# Designing an antibody Fv against a Flavobacterium TonB-like protein

Target, a TonB-like protein from Flavobacterium: MGAVIPPNSMQEGTFKYNIIYNSTDLDVLPVPENGMKKFYAFFSKNYIVPKAREEFRGRCFIIFVIEKDGSLSNFNIVKNSPKEIGEEAIRVLKTSPNWIPGKLKDRIVRSSYVLPITIK

Starting Fv, numbered sequentially along each chain: VH: EVKLLESGGGLVKPGGSLKLSCTASGINISLSYMSWVRQIPEKRLEWVASIINEEWIIYPDSVAGRFTISRDNVRNILYLQMSSLRSEDTALYYCARGGSFRYWGQGTLVTVSS VL: DIVMTQAAFSNPVTLGTSASISCRSTKSLLDEYGNTNLYWYLQKPGQSPQLLIYQVSLLASGVPNRFSSSGSGTDFTLRISRVEAEDVGVYYCAQSLLNRSTFGGGTKLEIK

Predicted complex (target, then binder):
């Protein structure tokens, strides 16, 4: 016996296996709504260096999904980035203004984005 | 119909410099991940530079500090400034679009030889 | 850097039969979203490389569905069903984790 799916939601609400493209494979890159320069300014203004790691210098990589509506989701810390540094980056990213989603063959798509964060 | 056309290759002595150009049409390079990939004749392909935006430029260790990727978004031209050239930099240099390298130019040959 | 390894030549194949080309990486190419960042290219004689497959399983535009790719982690296979004369060339695998692409040495497809 299958699950009952409301008629109006069947095309949108039942698609759990939407492809997540790598953003660097897209025809048009996703970008923050007001551009990368203002995005990094926003990030720098809101980022609070964790007290436990205030001596850290280097790079942290965060991967996340830019959804078709421009919201950001599914945040993860990539590689051996320090946990505290990455967790604070994710906290700030969750408050990000919307991004403009990327496109492949003129279609708006979900995509994953690797963001390098440099401390110092 | 995307077209990428490289130019600026030639013969240069070790230690010299050369600037490659890639004229793009059918895409807006300011909205694209753009790359340079080189191919040593009949051998391996090697990625050598990418620009996502002016704030995010990436190089492999083999060329870091010697090559500079840049672009003119108004004229839709991608550049590769190469300096401190070595014999191992001899290759056909392609302009390519995207992390998947979906579109490629024809390449421009750079020969570094004394 | 992640090293991609391919044999220089495939086993020769008869037109109309299947061919397989292997590729191995020194590190897993799987990301947090279940995507595997593996790519396949064909360089036909005298031409620039052309993208065949991205993210292991996604065909590039205009590539016939007789091309497919499989594999996980570090071992990958490109399969060509019903090989045609136009499939002759060198096949490259590549990875692009953290946008730092590296290519295999290429495998030349041979027809009997």
């Amino acid at each position: 016996m299958g699950a009952v799916i409301p008629p109006n939601s069947m095309q949108e609400g039942t698609f759990k296996y939407n492809i997540i493209y790598n953003s660097t494979d897209l025809d048009v890159l996703p970008v923050p709504e007001n551009g990368m320069k203002k995005f990094y300014a926003f990030f720098s203004k809101n980022y609070i260096v964790p007290k436990a790691r205030e001596e850290f210098r280097g790079r942290c990589f965060i991967i996340f999904v830019i959804e078709k509506d421009g919201s950001l989701s599914n945040f993860n810390i990539v590689k051996n980035s320090p946990k505290e540094i990455g967790e604070e980056a994710i906290r700030v990213l969750k408050t990000s203004p919307n991004w403009i989603p990327g496109k492949l063959k003129d279609r708006i798509v979900r995509s994953s984005y690797v963001l390098p964060i440099t401390i110092k | 119909e995307v077209k990428l056309l490289e130019s600026g290759g030639g013969l240069v002595k070790p230690g010299g410099s050369l600037k490659l150009s890639c004229t793009a049409s059918g895409i807006n390079i300011s909205l694209s991940y753009m790359s340079w990939v080189r191919q040593i004749p009949e051998k391996r392909l090697e990625w050598v530079a990418s620009i996502i935006n002016e704030e995010w430029i990436i190089y492999p260790d083999s060329v870091a500090g010697r090559f500079t990727i840049s672009r003119d978004n108004v004229r839709n031209i991608l550049y590769l400034q190469m300096s401190s050239l070595r014999s191992e930099d001899t290759a056909l240099y392609y302009c390519a679009r995207g992390g998947s390298f979906r579109y490629w130019g024809q390449g421009t040959l750079v020969t570094v030889s004394s | 850097d992640i090293v991609m390894t391919q044999a220089a030549f495939s086993n020769p194949v008869t037109l109309g039969t299947s061919a397989s080309i292997s590729c191995r990486s020194t590190k897993s190419l799987l990301d947090e979203y279940g995507n595997t960042n593996l790519y396949w290219y064909l360089q036909k004689p005298g031409q620039s490389p052309q993208l065949l497959i991205y993210q292991v399983s996604l065909l590039a535009s205009g590539v016939p569905n007789r091309f497919s790719s499989s594999g996980s982690g570090t071992d990958f296979t490109l399969r060509i069903s019903r090989v045609e004369a136009e499939d002759v060339g060198v096949y490259y695998c590549a990875q692009s984790l953290l946008n730092r692409s590296t290519f295999g040495g290429g495998t030349k497809l041979e027809i009997k």

All structures and binding outcomes here are computed predictions, not measurements.

## Heavy N53F

Heavy Asn53, in CDR-H2, just grazes target Met36. Would phenylalanine here be predicted to bind less well?

Result: No, about as well. The ring rests against target Val31 and Met36 without apparent benefit, so the starting Fv remains the working design.

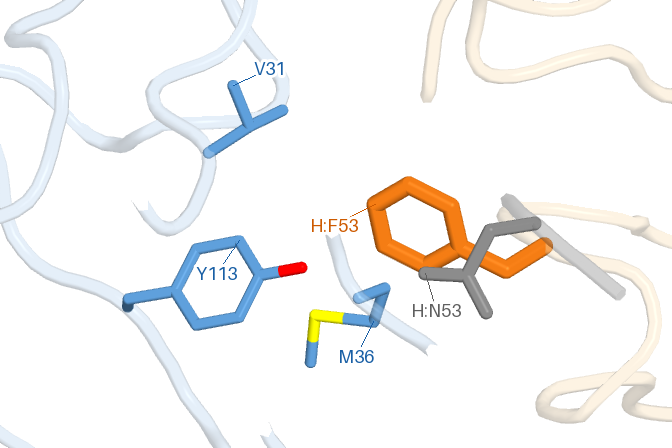
Heavy N53F with target Val31, Met36 and Tyr113; close-ups show the old side chain gray, the new orange and target residues blue. Here and below, any dashes link polar atoms that lie close in one sampled model; the text follows the consensus of the predictions, so the two can differ.

## Light N37E

Light Asn37, in CDR-L1, hydrogen-bonds to target Asn22. Does a glutamate variant outperform the working design in predicted binding?

Result: No, it underperforms badly and is dropped. No reliable bound arrangement emerges, possibly because nearby target Asp25 repels the added negative charge.

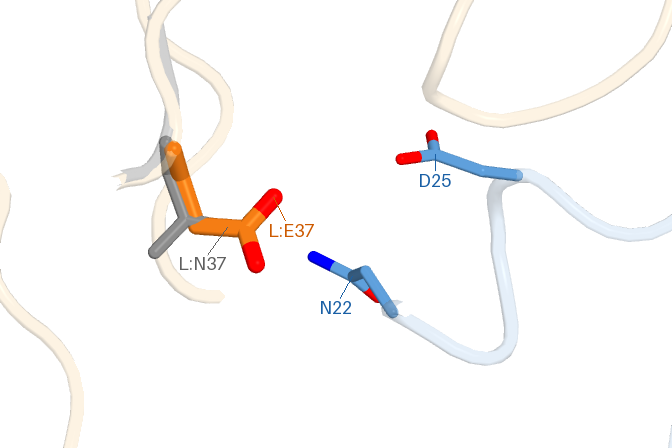
Light N37E, overlaid on the earlier design's pose, with target Asn22 and Asp25.

## Heavy G99E

Heavy Gly99, in CDR-H3, shares a backbone-to-backbone hydrogen bond with target Thr24. Could glutamate give the target a stronger partner?

Result: No, a far weaker one is predicted, so glycine stays. The variant cannot be placed confidently. Such a close backbone approach may leave no room for glutamate, especially near acidic target Asp25.

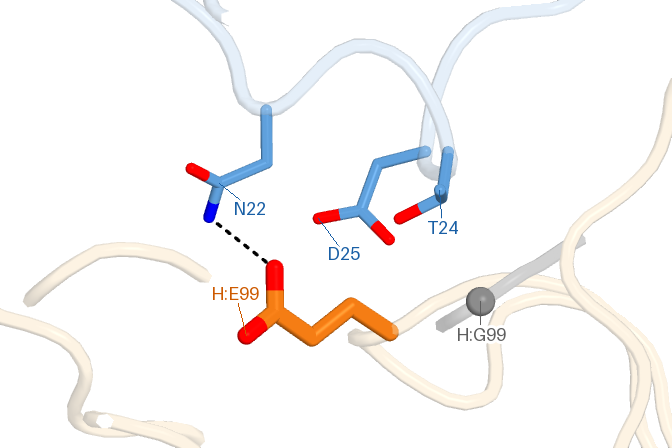
Heavy G99E with target Asn22, Thr24 and Asp25.

## Heavy Y103R

Heavy Tyr103, in CDR-H3, brushes target Asp27. Is arginine likely to make the binder stickier?

Result: No, predicted binding is essentially unchanged, and tyrosine stays. Heavy Arg103 finds no lasting contact, suggesting a peripheral position, although neighboring heavy Arg102 gains a salt bridge to target Asp27.

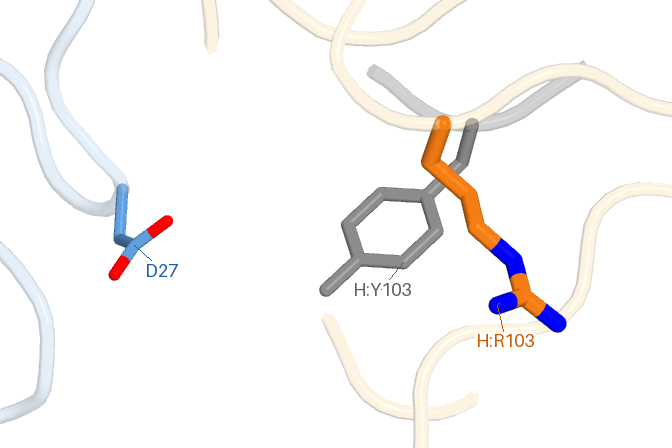
Heavy Y103R with target Asp27.

## Heavy L31M

Heavy Leu31, in CDR-H1, only just reaches target Leu29. Would a methionine variant bind less well than the working design?

Result: No, it is predicted to bind about as well, and leucine stays. Methionine also merely skims target Leu29, so its extra reach apparently goes unused.

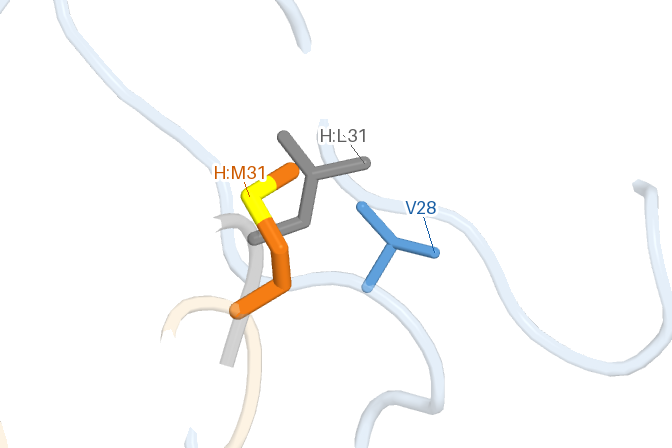
Heavy L31M with target Val28.

## Heavy L31I

Isoleucine, branched nearer the backbone, now replaces heavy Leu31 at its glancing contact with target Leu29. Does this variant outperform the working design?

Result: No, they perform alike in prediction, and leucine stays. The contact remains marginal, which may explain the tolerance, though heavy Ser100 loses its backbone hydrogen bond to target Asp25.

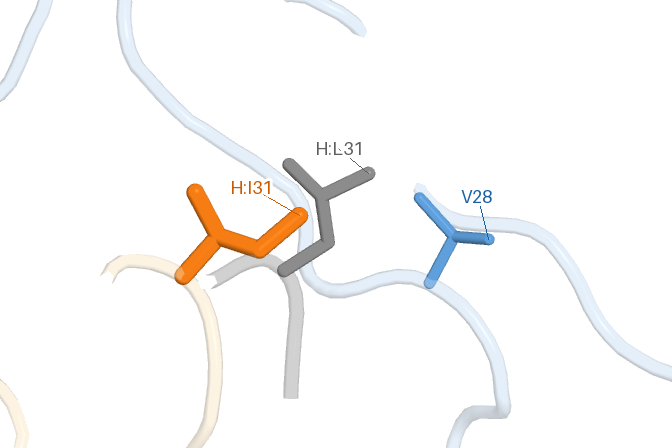
Heavy L31I with target Val28.

## Heavy E55Y

Heavy Glu55, in CDR-H2, lies against Tyr40 on a target helix. Could tyrosine give the target a stronger partner?

Result: Yes, a far stronger one is predicted, and this becomes the working design. Heavy Tyr55 spans target Met36, Lys37 and Tyr40. An aromatic ring probably suits their nonpolar surfaces, including the lysine's hydrocarbon stem, better than a carboxylate does.

Shifts elsewhere may contribute. Heavy Tyr33 gains a hydrogen bond to target Ser23, and heavy Arg102 a salt bridge to target Glu12. Light Asn37 loses its bond to target Asn22, suggesting that this bond is dispensable.

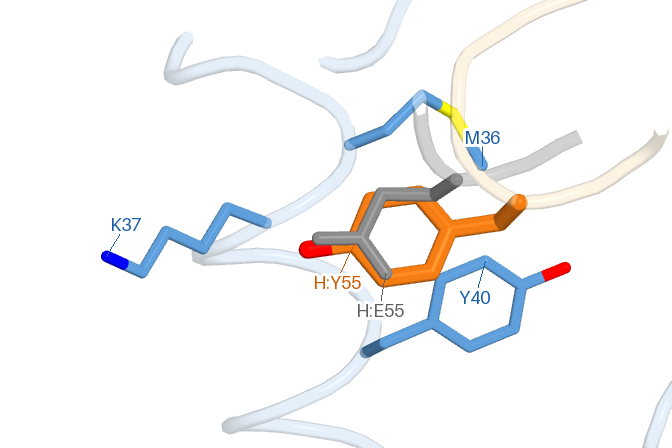
Heavy E55Y with target Met36, Lys37 and Tyr40.

## Heavy N53L

Heavy Asn53 now sits against target Met36 and hydrogen-bonds to target Tyr113. Is leucine likely to make the binder stickier?

Result: No, it is predicted to be far less sticky, so asparagine stays. Leucine contacts target Leu29, Val31 and Met36, but its side chain cannot hydrogen-bond. The added nonpolar contact apparently fails to repay the lost bonds to target Tyr113 and, elsewhere, Ser23 and Glu12.

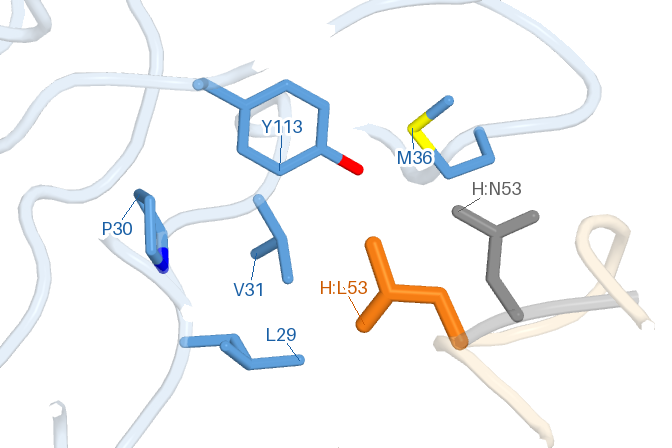
Heavy N53L with target Leu29, Pro30, Val31, Met36 and Tyr113.

## Light N99D

Light Asn99, in CDR-L3, makes faint contact with target Thr24. Would an aspartate variant bind less well than the working design?

Result: Yes, far less well in prediction, and it is dropped. Aspartate touches target Thr24 just as faintly, so local contacts do not explain the loss. Negative charge may be unwelcome near the target loop carrying Asp25 and Asp27.

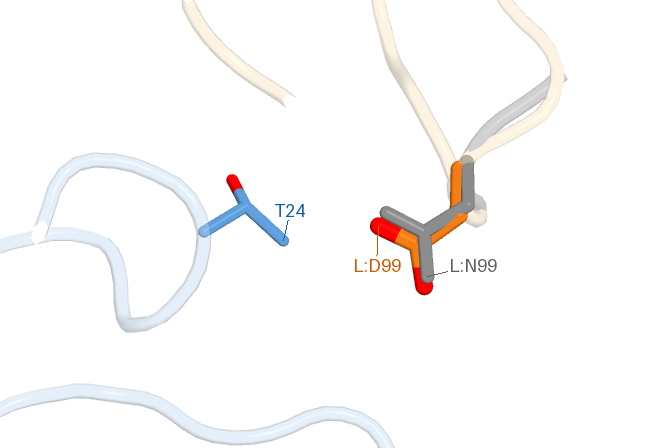
Light N99D with target Thr24.

## Light L58H

Light Leu58, in CDR-L2, leans on target Tyr21. Does a histidine variant outperform the working design in predicted binding?

Result: No, it underperforms, and leucine stays. Histidine holds no consistent target contact, and several other interactions shift. Nonpolar leucine probably covers the target's ring better than the more polar histidine can.

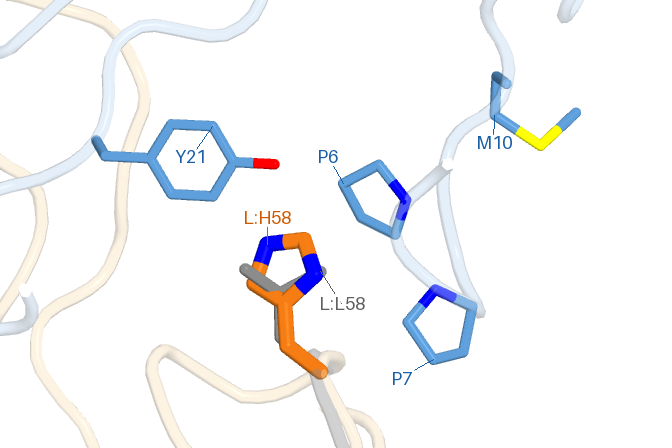
Light L58H with target Pro6, Pro7, Met10 and Tyr21.

## Heavy N53T

This mutation replaces heavy Asn53, which contacts target Met36 and bonds to target Tyr113, with threonine. Could it give the target a stronger partner?

Result: No, a weaker one is predicted, so asparagine stays. Threonine scarcely reaches either residue. Although polar, it seems too short to preserve the hydrogen bond.

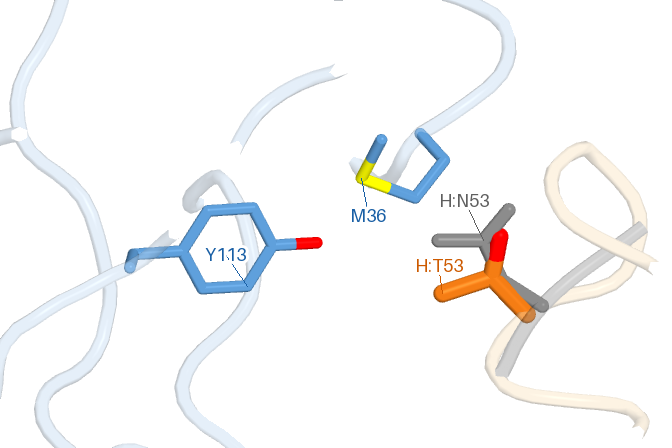
Heavy N53T with target Met36 and Tyr113.

## Light Y33V

Light Tyr33, in CDR-L1, contacts target Ile20, Ile63, Phe64, Val65, Asn74 and Ser112, hydrogen-bonding to the backbones of Ile63, Phe64 and Asn74. Is valine likely to make the binder stickier?

Result: Yes, it is predicted to be stickier and becomes the working design. Valine keeps only target Ile63 and Val65. Meanwhile, light Asp31 gains contact with target Ile63, and the backbones of heavy Gly99 and Ser100 regain hydrogen bonds to target Thr24 and Asp25, respectively.

A compact nonpolar side chain may suit this hydrophobic strand and let other loops settle. A residue with many contacts can still be worth replacing.

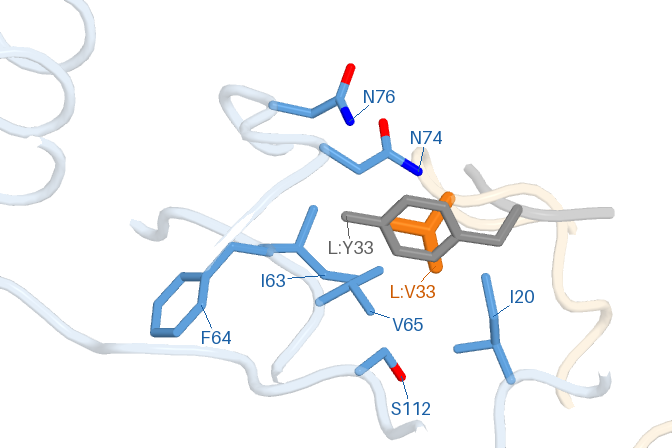
Light Y33V with target Ile20, Ile63, Phe64, Val65, Asn74, Asn76 and Ser112.

## Heavy Y55W

Heavy Tyr55 covers target Met36, Lys37 and Tyr40. Would a tryptophan variant bind less well than the working design?

Result: No, about as well in prediction, and tyrosine stays. Tryptophan meets the same residues, suggesting that an aromatic face matters more here than its size.

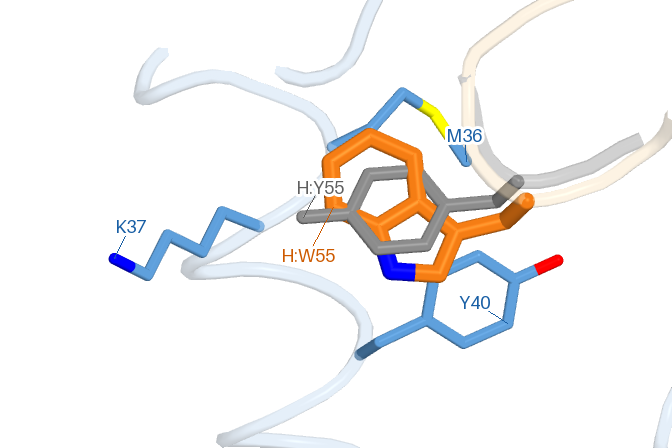
Heavy Y55W with target Met36, Lys37 and Tyr40.

## Heavy Y33N

Heavy Tyr33, in CDR-H1, rests on target Thr24. Does an asparagine variant outperform the working design in predicted binding?

Result: No, they perform alike, and tyrosine stays. Asparagine keeps the contact, so the ring seems unnecessary, though heavy Arg102 loses a hydrogen bond to the backbone of target Asp25.

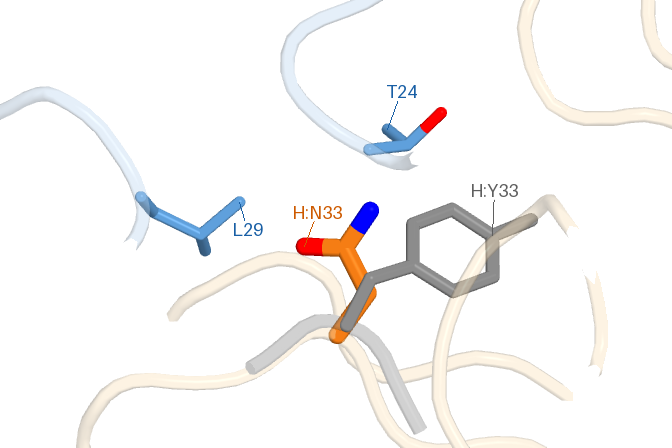
Heavy Y33N with target Thr24 and Leu29.

## Heavy E55Y with light Y33V

The best design overall carries these two mutations. Its interface is modelled with confidence, and it is predicted to bind far better than the starting Fv.

Final sequence: VH: EVKLLESGGGLVKPGGSLKLSCTASGINISLSYMSWVRQIPEKRLEWVASIINEYWIIYPDSVAGRFTISRDNVRNILYLQMSSLRSEDTALYYCARGGSFRYWGQGTLVTVSS VL: DIVMTQAAFSNPVTLGTSASISCRSTKSLLDEVGNTNLYWYLQKPGQSPQLLIYQVSLLASGVPNRFSSSGSGTDFTLRISRVEAEDVGVYYCAQSLLNRSTFGGGTKLEIK

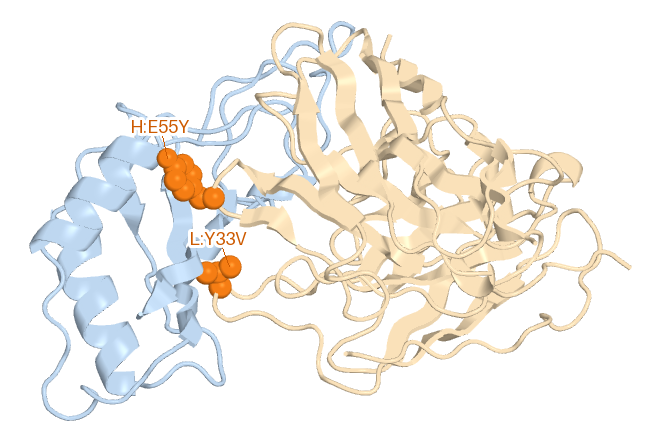
The whole complex, target pale blue and binder pale orange, with heavy E55Y and light Y33V as orange spheres.

Against this target, the predictions favor an aromatic residue at heavy 55, facing the helix at target Met36, Lys37 and Tyr40, and compact, nonpolar valine at light 33, facing target Ile63 and Val65. They also favor keeping hydrogen-bonding asparagine at heavy 53, nonpolar leucine at light 58 and glycine at heavy 99.

Other modelled contacts, untested by mutation, include heavy Trp56 against target Phe61, Val114 and Pro116, and the salt bridge from heavy Arg97 to target Asp27. Heavy 31, 33 and 103 tolerate the substitutions tried but gain nothing from them.

The predictions disfavor histidine at light 58 and leucine or threonine at heavy 53, although phenylalanine there is neutral in the starting Fv, where asparagine has no bond to target Tyr113 to lose. They strongly disfavor acidic residues at light 37, light 99 and heavy 99, all near the target's own acidic stretch around Asp25.